Side-chain replacements in a nanobody directed at a bacterial ABM domain-containing protein

Target sequence: MEHKVFVYVWEFIVKRAKQKDFEKAYGPQGEWVKLFSQGKGYLGTELHQDQVNPRRYITIDYWRSRQDRDTFRSTFAHEFQRLDALCESFTVQEKFLGDFDCFTNRLPSCQ

Starting nanobody (VHH) sequence: QVQLQESGGGLVQPGGSLRLSCAASGRVENIYKMSWFRQAPGKEREFVAVATKLGGLTFYADSVQGRFTVSRDDAKNTVYLQMNSLKPEDTAVYYCAIRQYDSSGIFYQYWGQGTQVTVSA

Structure prediction before any mutation:
Amino acid sequence: MEHKVFVYVWEFIVKRAKQKDFEKAYGPQGEWVKLFSQGKGYLGTELHQDQVNPRRYITIDYWRSRQDRDTFRSTFAHEFQRLDALCESFTVQEKFLGDFDCFTNRLPSCQ
Amino acid sequence: QVQLQESGGGLVQPGGSLRLSCAASGRVENIYKMSWFRQAPGKEREFVAVATKLGGLTFYADSVQGRFTVSRDDAKNTVYLQMNSLKPEDTAVYYCAIRQYDSSGIFYQYWGQGTQVTVSA
């Protein structure tokens, strides 16, 4: 069975001294997942660490639809901006890589 | 496109003060945070301060807390950094950065070209 979900992807270069703080905040048990879980249609987040440059990370955030992601951002705008600003101290660089349609044979966990 | 223009850098003695400005121009709608970073020679760029649009929240790196103040003038799309009690370790090129997203939900981050701050006796 094939599924189509909406995802967006971020890239981070993390400050060496802040890698543990970053992984805690952006990981599957972190503050970002806690915030996103309040949004209708949130399906899950993956945190990937680059095996060649361990300070480079990718997050992939899964949503049922673009509209659910957009509704979340408007509904929780203040909380989003607070957490985004707080976490900026962990990173040297943050880059939005894009929005994607994700065609998959399994749905991400909605934990 | 957004262009960022920093100003206010210069040479100052330890204990002195400087005020940096960064004005954004071009397509400036939906700038939701404005930040300052700095980079000293031979070191990686580091976060200094950030101000959000919603709620007017500010956050600072530990090394500048209590000495630096970030503020915004949203009518002018300008962020300021008031730097007091300057130390030689504050010597760096200071960069402003903004984050916005357009009506299609695409995020953009723009960086200025930097302004030099030198703190020396």

The site on this ABM domain-containing protein combines helical residues, including R66, R73 and much of the stretch from A77 to S89, with the strand residues W10, E94 and F96. In the starting design, binder CDR1 and CDR2 meet the A77 to S89 stretch, while CDR3 reaches the strands and nearby arginines. Framework residues cover target E88 and S89 and form salt bridges with target K15 and R55. Numbering is sequential along each chain and follows no antibody scheme.

All structures and changes in binding are computed, and none has been checked by experiment. Each trial is compared with the reference, the best design so far, which is initially the starting sequence.

With Y32F/S35D/R99K/G105T introduced in trial 1, predicted affinity falls sharply. The variant has no reliable placement on the target, so only the old contacts can be interpreted. Binder Y32 and S35 hydrogen-bond to target D84 and E88, respectively. Phenylalanine lacks the hydroxyl, and aspartate would bring negative charge close to E88. Either could matter, as could the accompanying CDR3 replacements.

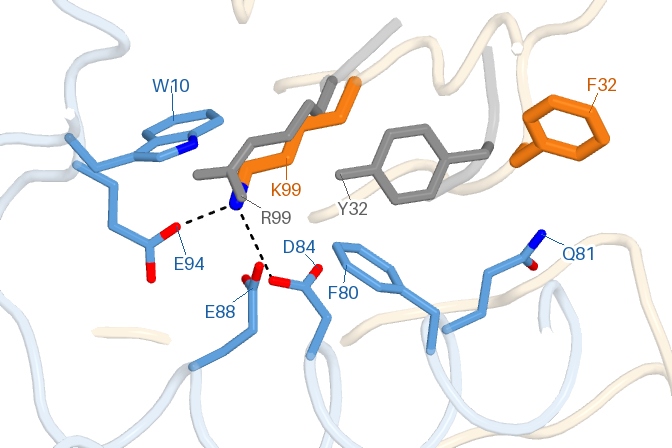
R99K and Y32F near target W10, Q81, D84, E88 and E94, with old side chains in gray, new ones in orange and target residues in blue. Each close-up shows one of several predicted models, with close polar atoms joined by dashes; the description keeps to bonds found in a majority of the models.

If K53L/L54G/L57Y/R99F is introduced (trial 2), binding is expected to be severely impaired. The binding mode becomes uncertain. In the reference, binder L54 lies against target A77, H78 and Q81, and binder R99 forms salt bridges with target D84 and E94. Glycine removes the first side chain and phenylalanine the charge of the second, plausible costs that are not separated here.

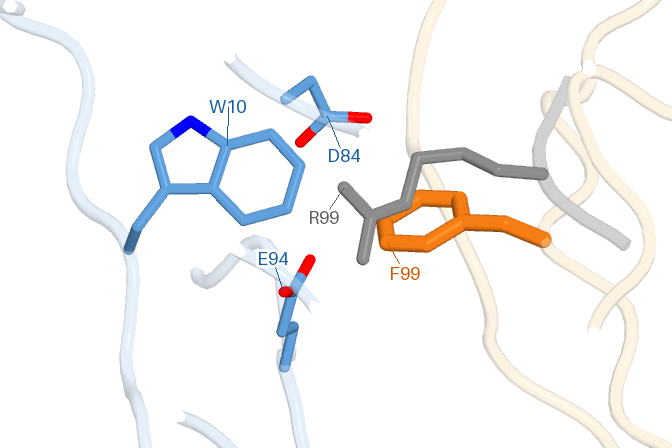
R99F near target W10, D84 and E94.

The modeled complex in trial 3 suggests that G55P/L57V/I106V/F107L greatly loosens binding. Its geometry cannot be trusted. Binder I106 originally rests on target F96, and F107 on target W10, R73 and F96. Smaller side chains may cover this patch less well, and proline may strain CDR2.

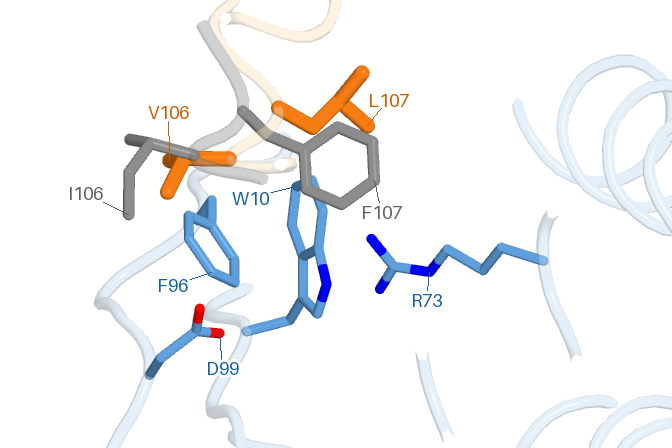
F107L and I106V, superposed on the reference pose, near target W10, R73, F96 and D99.

L54F, applied in trial 4, yields a predicted looser binder. This CDR2 leucine touches target A77, H78 and Q81 and hydrogen-bonds to Q81 through its backbone. Phenylalanine retains only the packing against Q81, which suggests that the larger, flat ring fits poorly here.

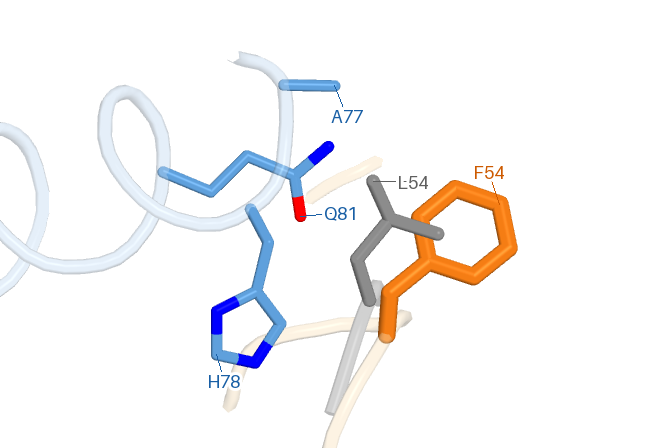
L54F near target A77, H78 and Q81.

The model suggests that Y32G/S35W/L54E/R99K (trial 5) leaves affinity far lower than before. No dependable complex emerges. Glycine removes the binder tyrosine that meets target Q81 and D84, tryptophan is bulky for the place of S35 beside target E88, and glutamate charges a packing position. Their individual effects are unknown.

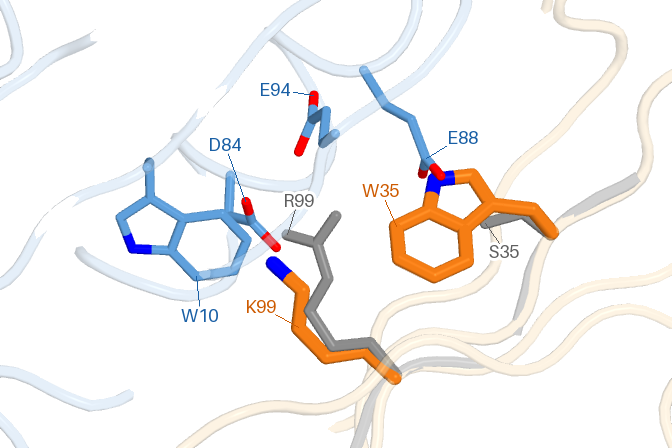
R99K and S35W, superposed on the reference pose, near target W10, D84, E88 and E94.

With L57D introduced in trial 6, predicted affinity rises. Leucine at this CDR2 position simply leans on target R82. Aspartate keeps that contact and adds a salt bridge to R82 and a hydrogen bond to target H78, so its carboxylate appears to suit these neighbors better. Binder F59 also comes to rest against R82, and binder D62 pairs with target K18. L57D is carried forward in the new reference.

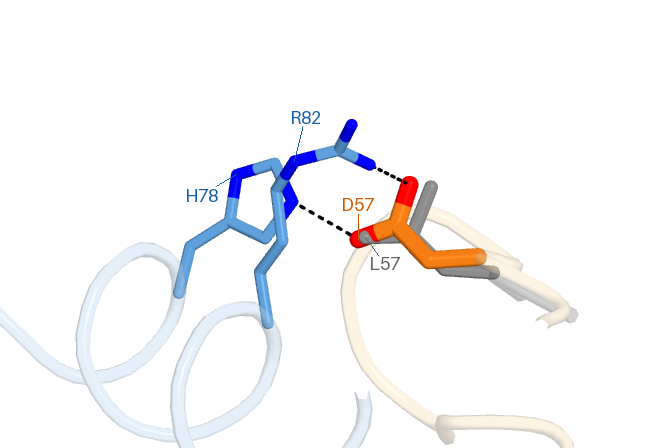
L57D near target H78 and R82.

If I106R is introduced (trial 7), the predicted result is essentially no change. In the current reference this CDR3 isoleucine only grazes target F96. Arginine lies more fully against the ring, and the backbone of binder G105 gains a hydrogen bond to target R73. The added contacts bring no evident benefit, and the replacement is not retained.

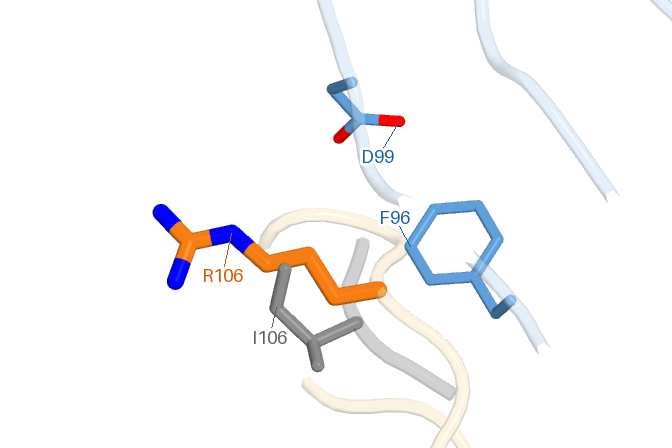
I106R near target F96 and D99.

Modeling in trial 8 suggests that V50L/Y101H/G105I/F107G greatly loosens binding. The variant cannot be positioned with confidence. Glycine strips away the binder ring that touches target W10, R73, F80 and F96, while histidine may not reproduce the hydrogen bonds of binder Y101 to target D70 and R73. Added bulk at binder positions 50 and 105 could also contribute.

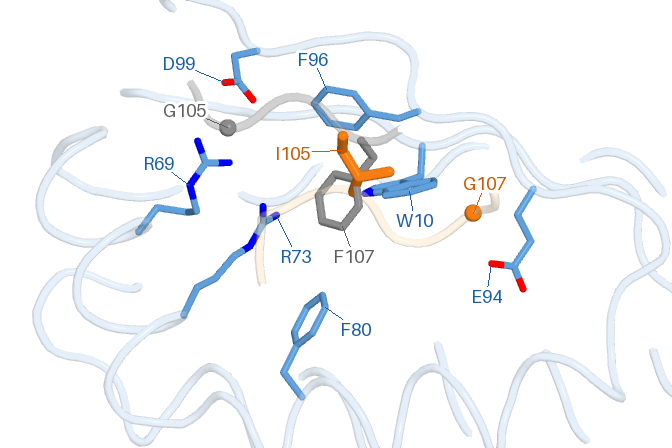
F107G and G105I, superposed on the reference pose, near target W10, R69, R73, F80 and F96.

F107Q, applied in trial 9, is predicted to yield a looser binder. Of the phenylalanine's contacts with target W10, R73, F80 and F96, glutamine keeps only W10. The salt bridge from binder D62 to target K18 also disappears. A flexible polar amide is probably a poor match for this largely aromatic surface.

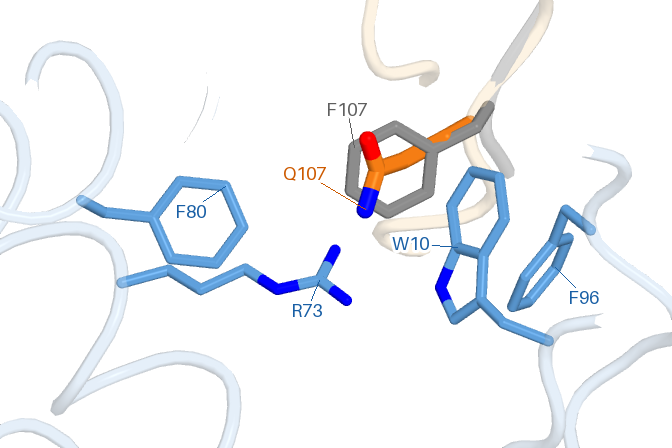
F107Q near target W10, R73, F80 and F96.

The model suggests that V50L/D57Q/F59I/F107I (trial 10) leaves affinity much lower. The arrangement of the chains is unresolved. Glutamine lacks the charge with which binder D57 pairs with target R82, and isoleucines replace both the ring on target R82, A85 and L86 and the ring on the W10 patch. The loss may have several sources.

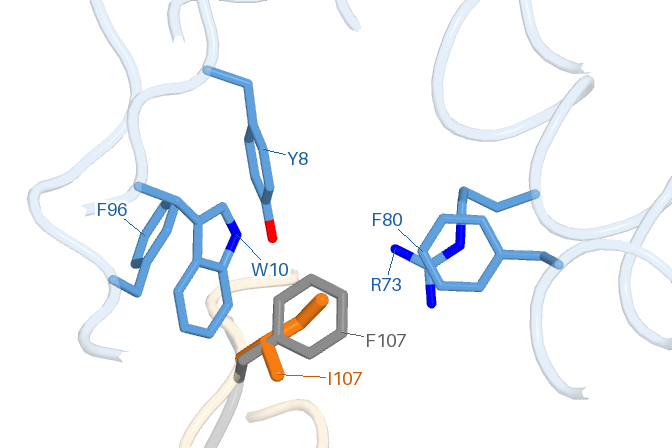
F107I near target W10, R73, F80 and F96.

With V50I/D57F/Y101A/F107L introduced in trial 11, predicted affinity drops steeply. No trustworthy pose is found. Phenylalanine cannot form the salt bridge of binder D57 to target R82, and alanine cannot supply the hydrogen bonds of binder Y101 to target D70 and R73. These are possible causes, confounded with the replacements at positions 50 and 107.

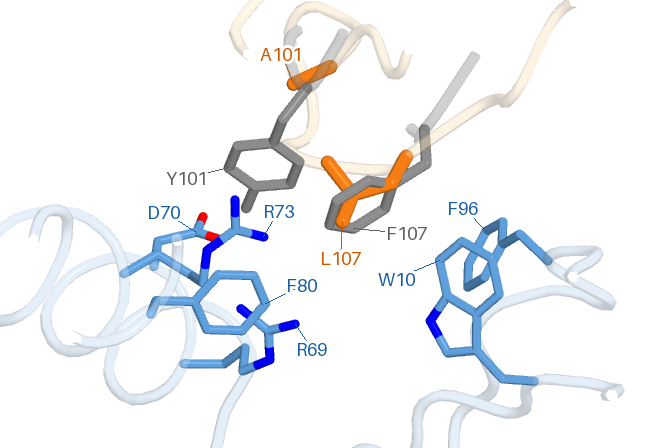
F107L and Y101A near target W10, D70, R73, F80 and F96.

If K53V/Y101F/I106R/F107P is introduced (trial 12), binding is expected to improve. Binder F101 gives up the tyrosine's hydrogen bonds to target D70 and R73 but lies against R73 and F80. P107 keeps W10 and F96 while releasing R73 and F80, so the two residues appear to share the aromatic patch differently. Binder R106 rests on target F96 and D99 and forms a salt bridge with D99, although it also approaches the like-charged target R66. V53, like the lysine before it, only brushes target Q81.

Elsewhere, binder K33 and T52 settle against target D84 and Q81, respectively, and the G105 backbone bonds to target R73. The hydrogen bond from binder Y32 to target D84 and the salt bridge from binder E46 to target K15 are lost. No single replacement can be credited, and I106R alone was neutral. All four are carried forward in the new reference.

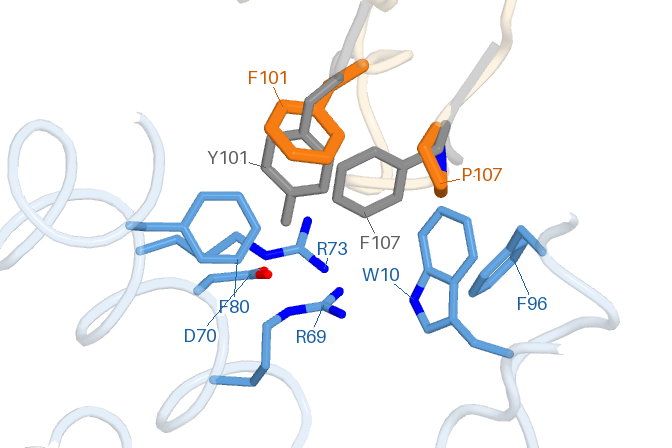
F107P and Y101F near target W10, D70, R73, F80 and F96.

The modeled complex in trial 13 suggests that V53K/D57L/R99K/S104R greatly loosens binding. Binder K53 remains marginal to the interface. L57 still touches target R82 but forfeits the salt bridge and the hydrogen bond to target H78. K99 pairs with target D84 and E94 but leaves W10. R104 loses the serine's backbone hydrogen bonds to target R66 and R69 and brings positive charge near R66. Binder F59 and F101 also lose target R82 and F80, respectively. These costs probably accumulate.

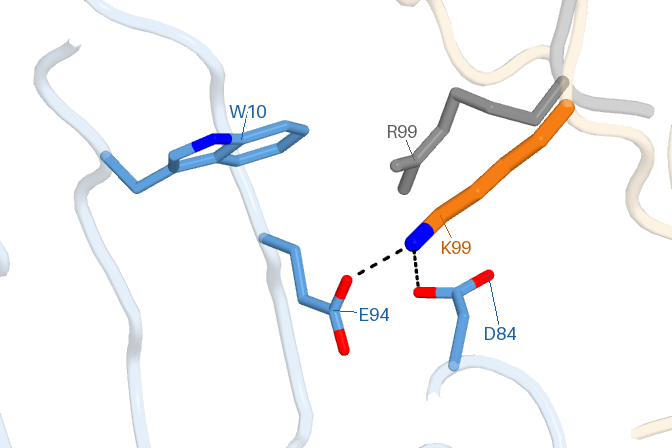
R99K near target W10, D84 and E94.

T52N, applied in trial 14, yields a predicted weaker binder. Like threonine, asparagine at this CDR2 position contacts target Q81, and it adds a hydrogen bond to the Q81 backbone. However, binder K33 no longer lies closely against target D84, and binder F101 loses target F80. The new bond may come at the expense of fit elsewhere.

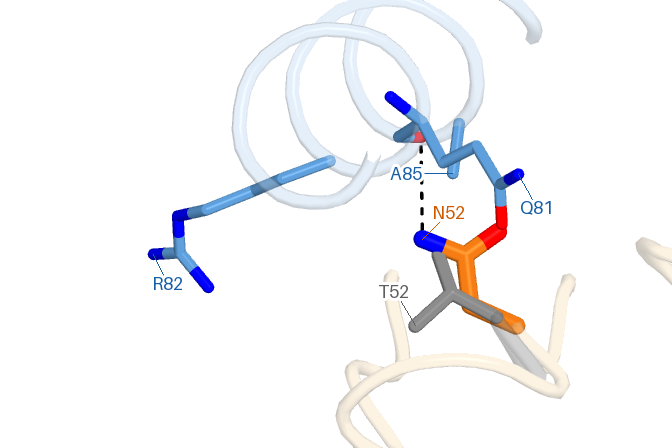
T52N near target Q81, R82 and A85.

The model suggests that Y32G/K33N/T52I/F59Y (trial 15) leaves affinity far below that of the reference. The binder's placement is unreliable. Neutral asparagine cannot maintain the salt bridges from binder K33 to target D84 and E88, and glycine removes a ring from target Q81. Both are plausible contributors, as are the two CDR2 replacements.

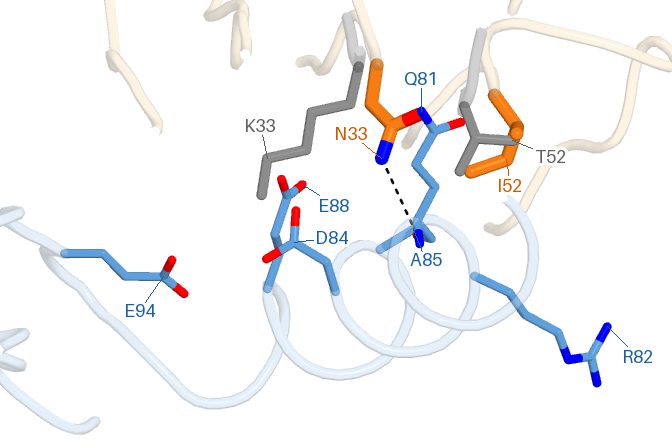
K33N and T52I near target Q81, A85, D84 and E88.

With L54Q/R99Y/G105W/P107F introduced in trial 16, predicted affinity falls. Binder Q54 makes no persistent contact where leucine met target A77, H78 and Q81. Y99 exchanges target W10 and the E94 salt bridge for packing and a hydrogen bond at E88. W105 lies against target D70 and R73 but loses the glycine's backbone bond to R73, while F107 touches target W10 and F96, as proline does. Binder Y32 and E46 recover their bonds to target D84 and K15, whereas binder S104 loses its bond to target R66. The gains apparently do not offset the losses.

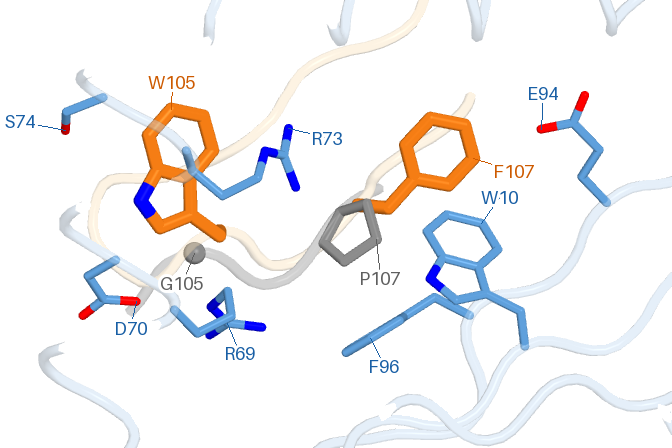
G105W and P107F near target W10, D70, R73 and F96.

If R99K is introduced alone (trial 17), binding is expected to be impaired. Arginine at this CDR3 position lies against target W10 and forms a salt bridge with target E94. Lysine keeps that bridge and adds one to target D84, but loses W10. Charge alone therefore seems insufficient, perhaps because the flat guanidinium group suits the tryptophan ring better than an amine does.

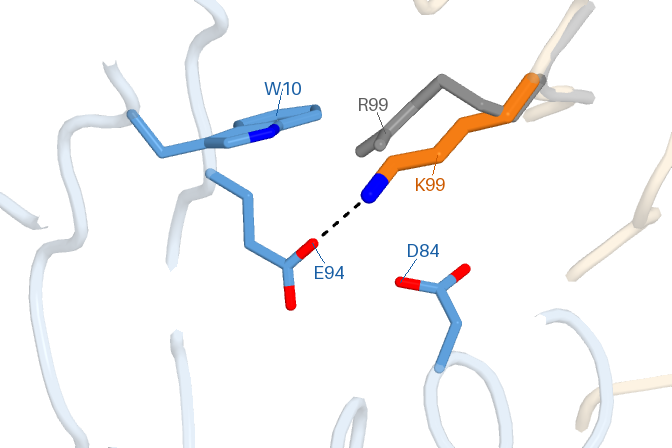
R99K near target W10, D84 and E94.

The best design overall is that of trial 12, which carries K53V/L57D/Y101F/I106R/F107P. It has a confidently modeled interface and is predicted to bind far better than the starting nanobody.

Final sequence: QVQLQESGGGLVQPGGSLRLSCAASGRVENIYKMSWFRQAPGKEREFVAVATVLGGDTFYADSVQGRFTVSRDDAKNTVYLQMNSLKPEDTAVYYCAIRQFDSSGRPYQYWGQGTQVTVSA

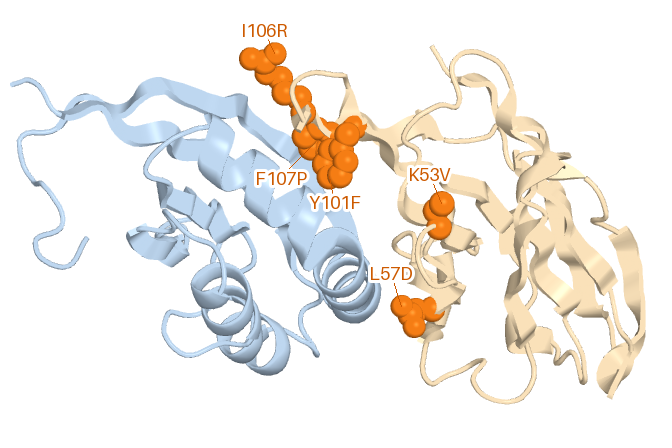
The whole final complex, with the target in pale blue, the binder in pale orange and side chains that differ from the start as orange spheres.

Against this target, the predictions favor matched charges alongside closely fitting nonpolar groups. Single replacements support aspartate over leucine at binder position 57, facing target H78 and R82, and arginine over lysine at 99, where it engages target W10 and E94. They also favor leucine over phenylalanine at 54 and threonine over asparagine at 52, both near target Q81. The aromatic patch of target W10, F80 and F96 appears to prefer nonpolar cover to glutamine at 107. The best design supplies it with F101 and P107, while R106 reaches target D99, although these are supported only as a set together with V53.

The modeled contacts further favor keeping binder K33 beside target D84 and E88, S35 beside E88, and F59 against target R82, A85 and L86, but these positions were never varied alone. On similarly indirect evidence, small residues at 104 and 105 seem preferable for backbone bonding to target R66, R69 and R73. Replacements that add a polar bond while giving up existing packing are best treated with caution, since both T52N and R99K are predicted to weaken binding.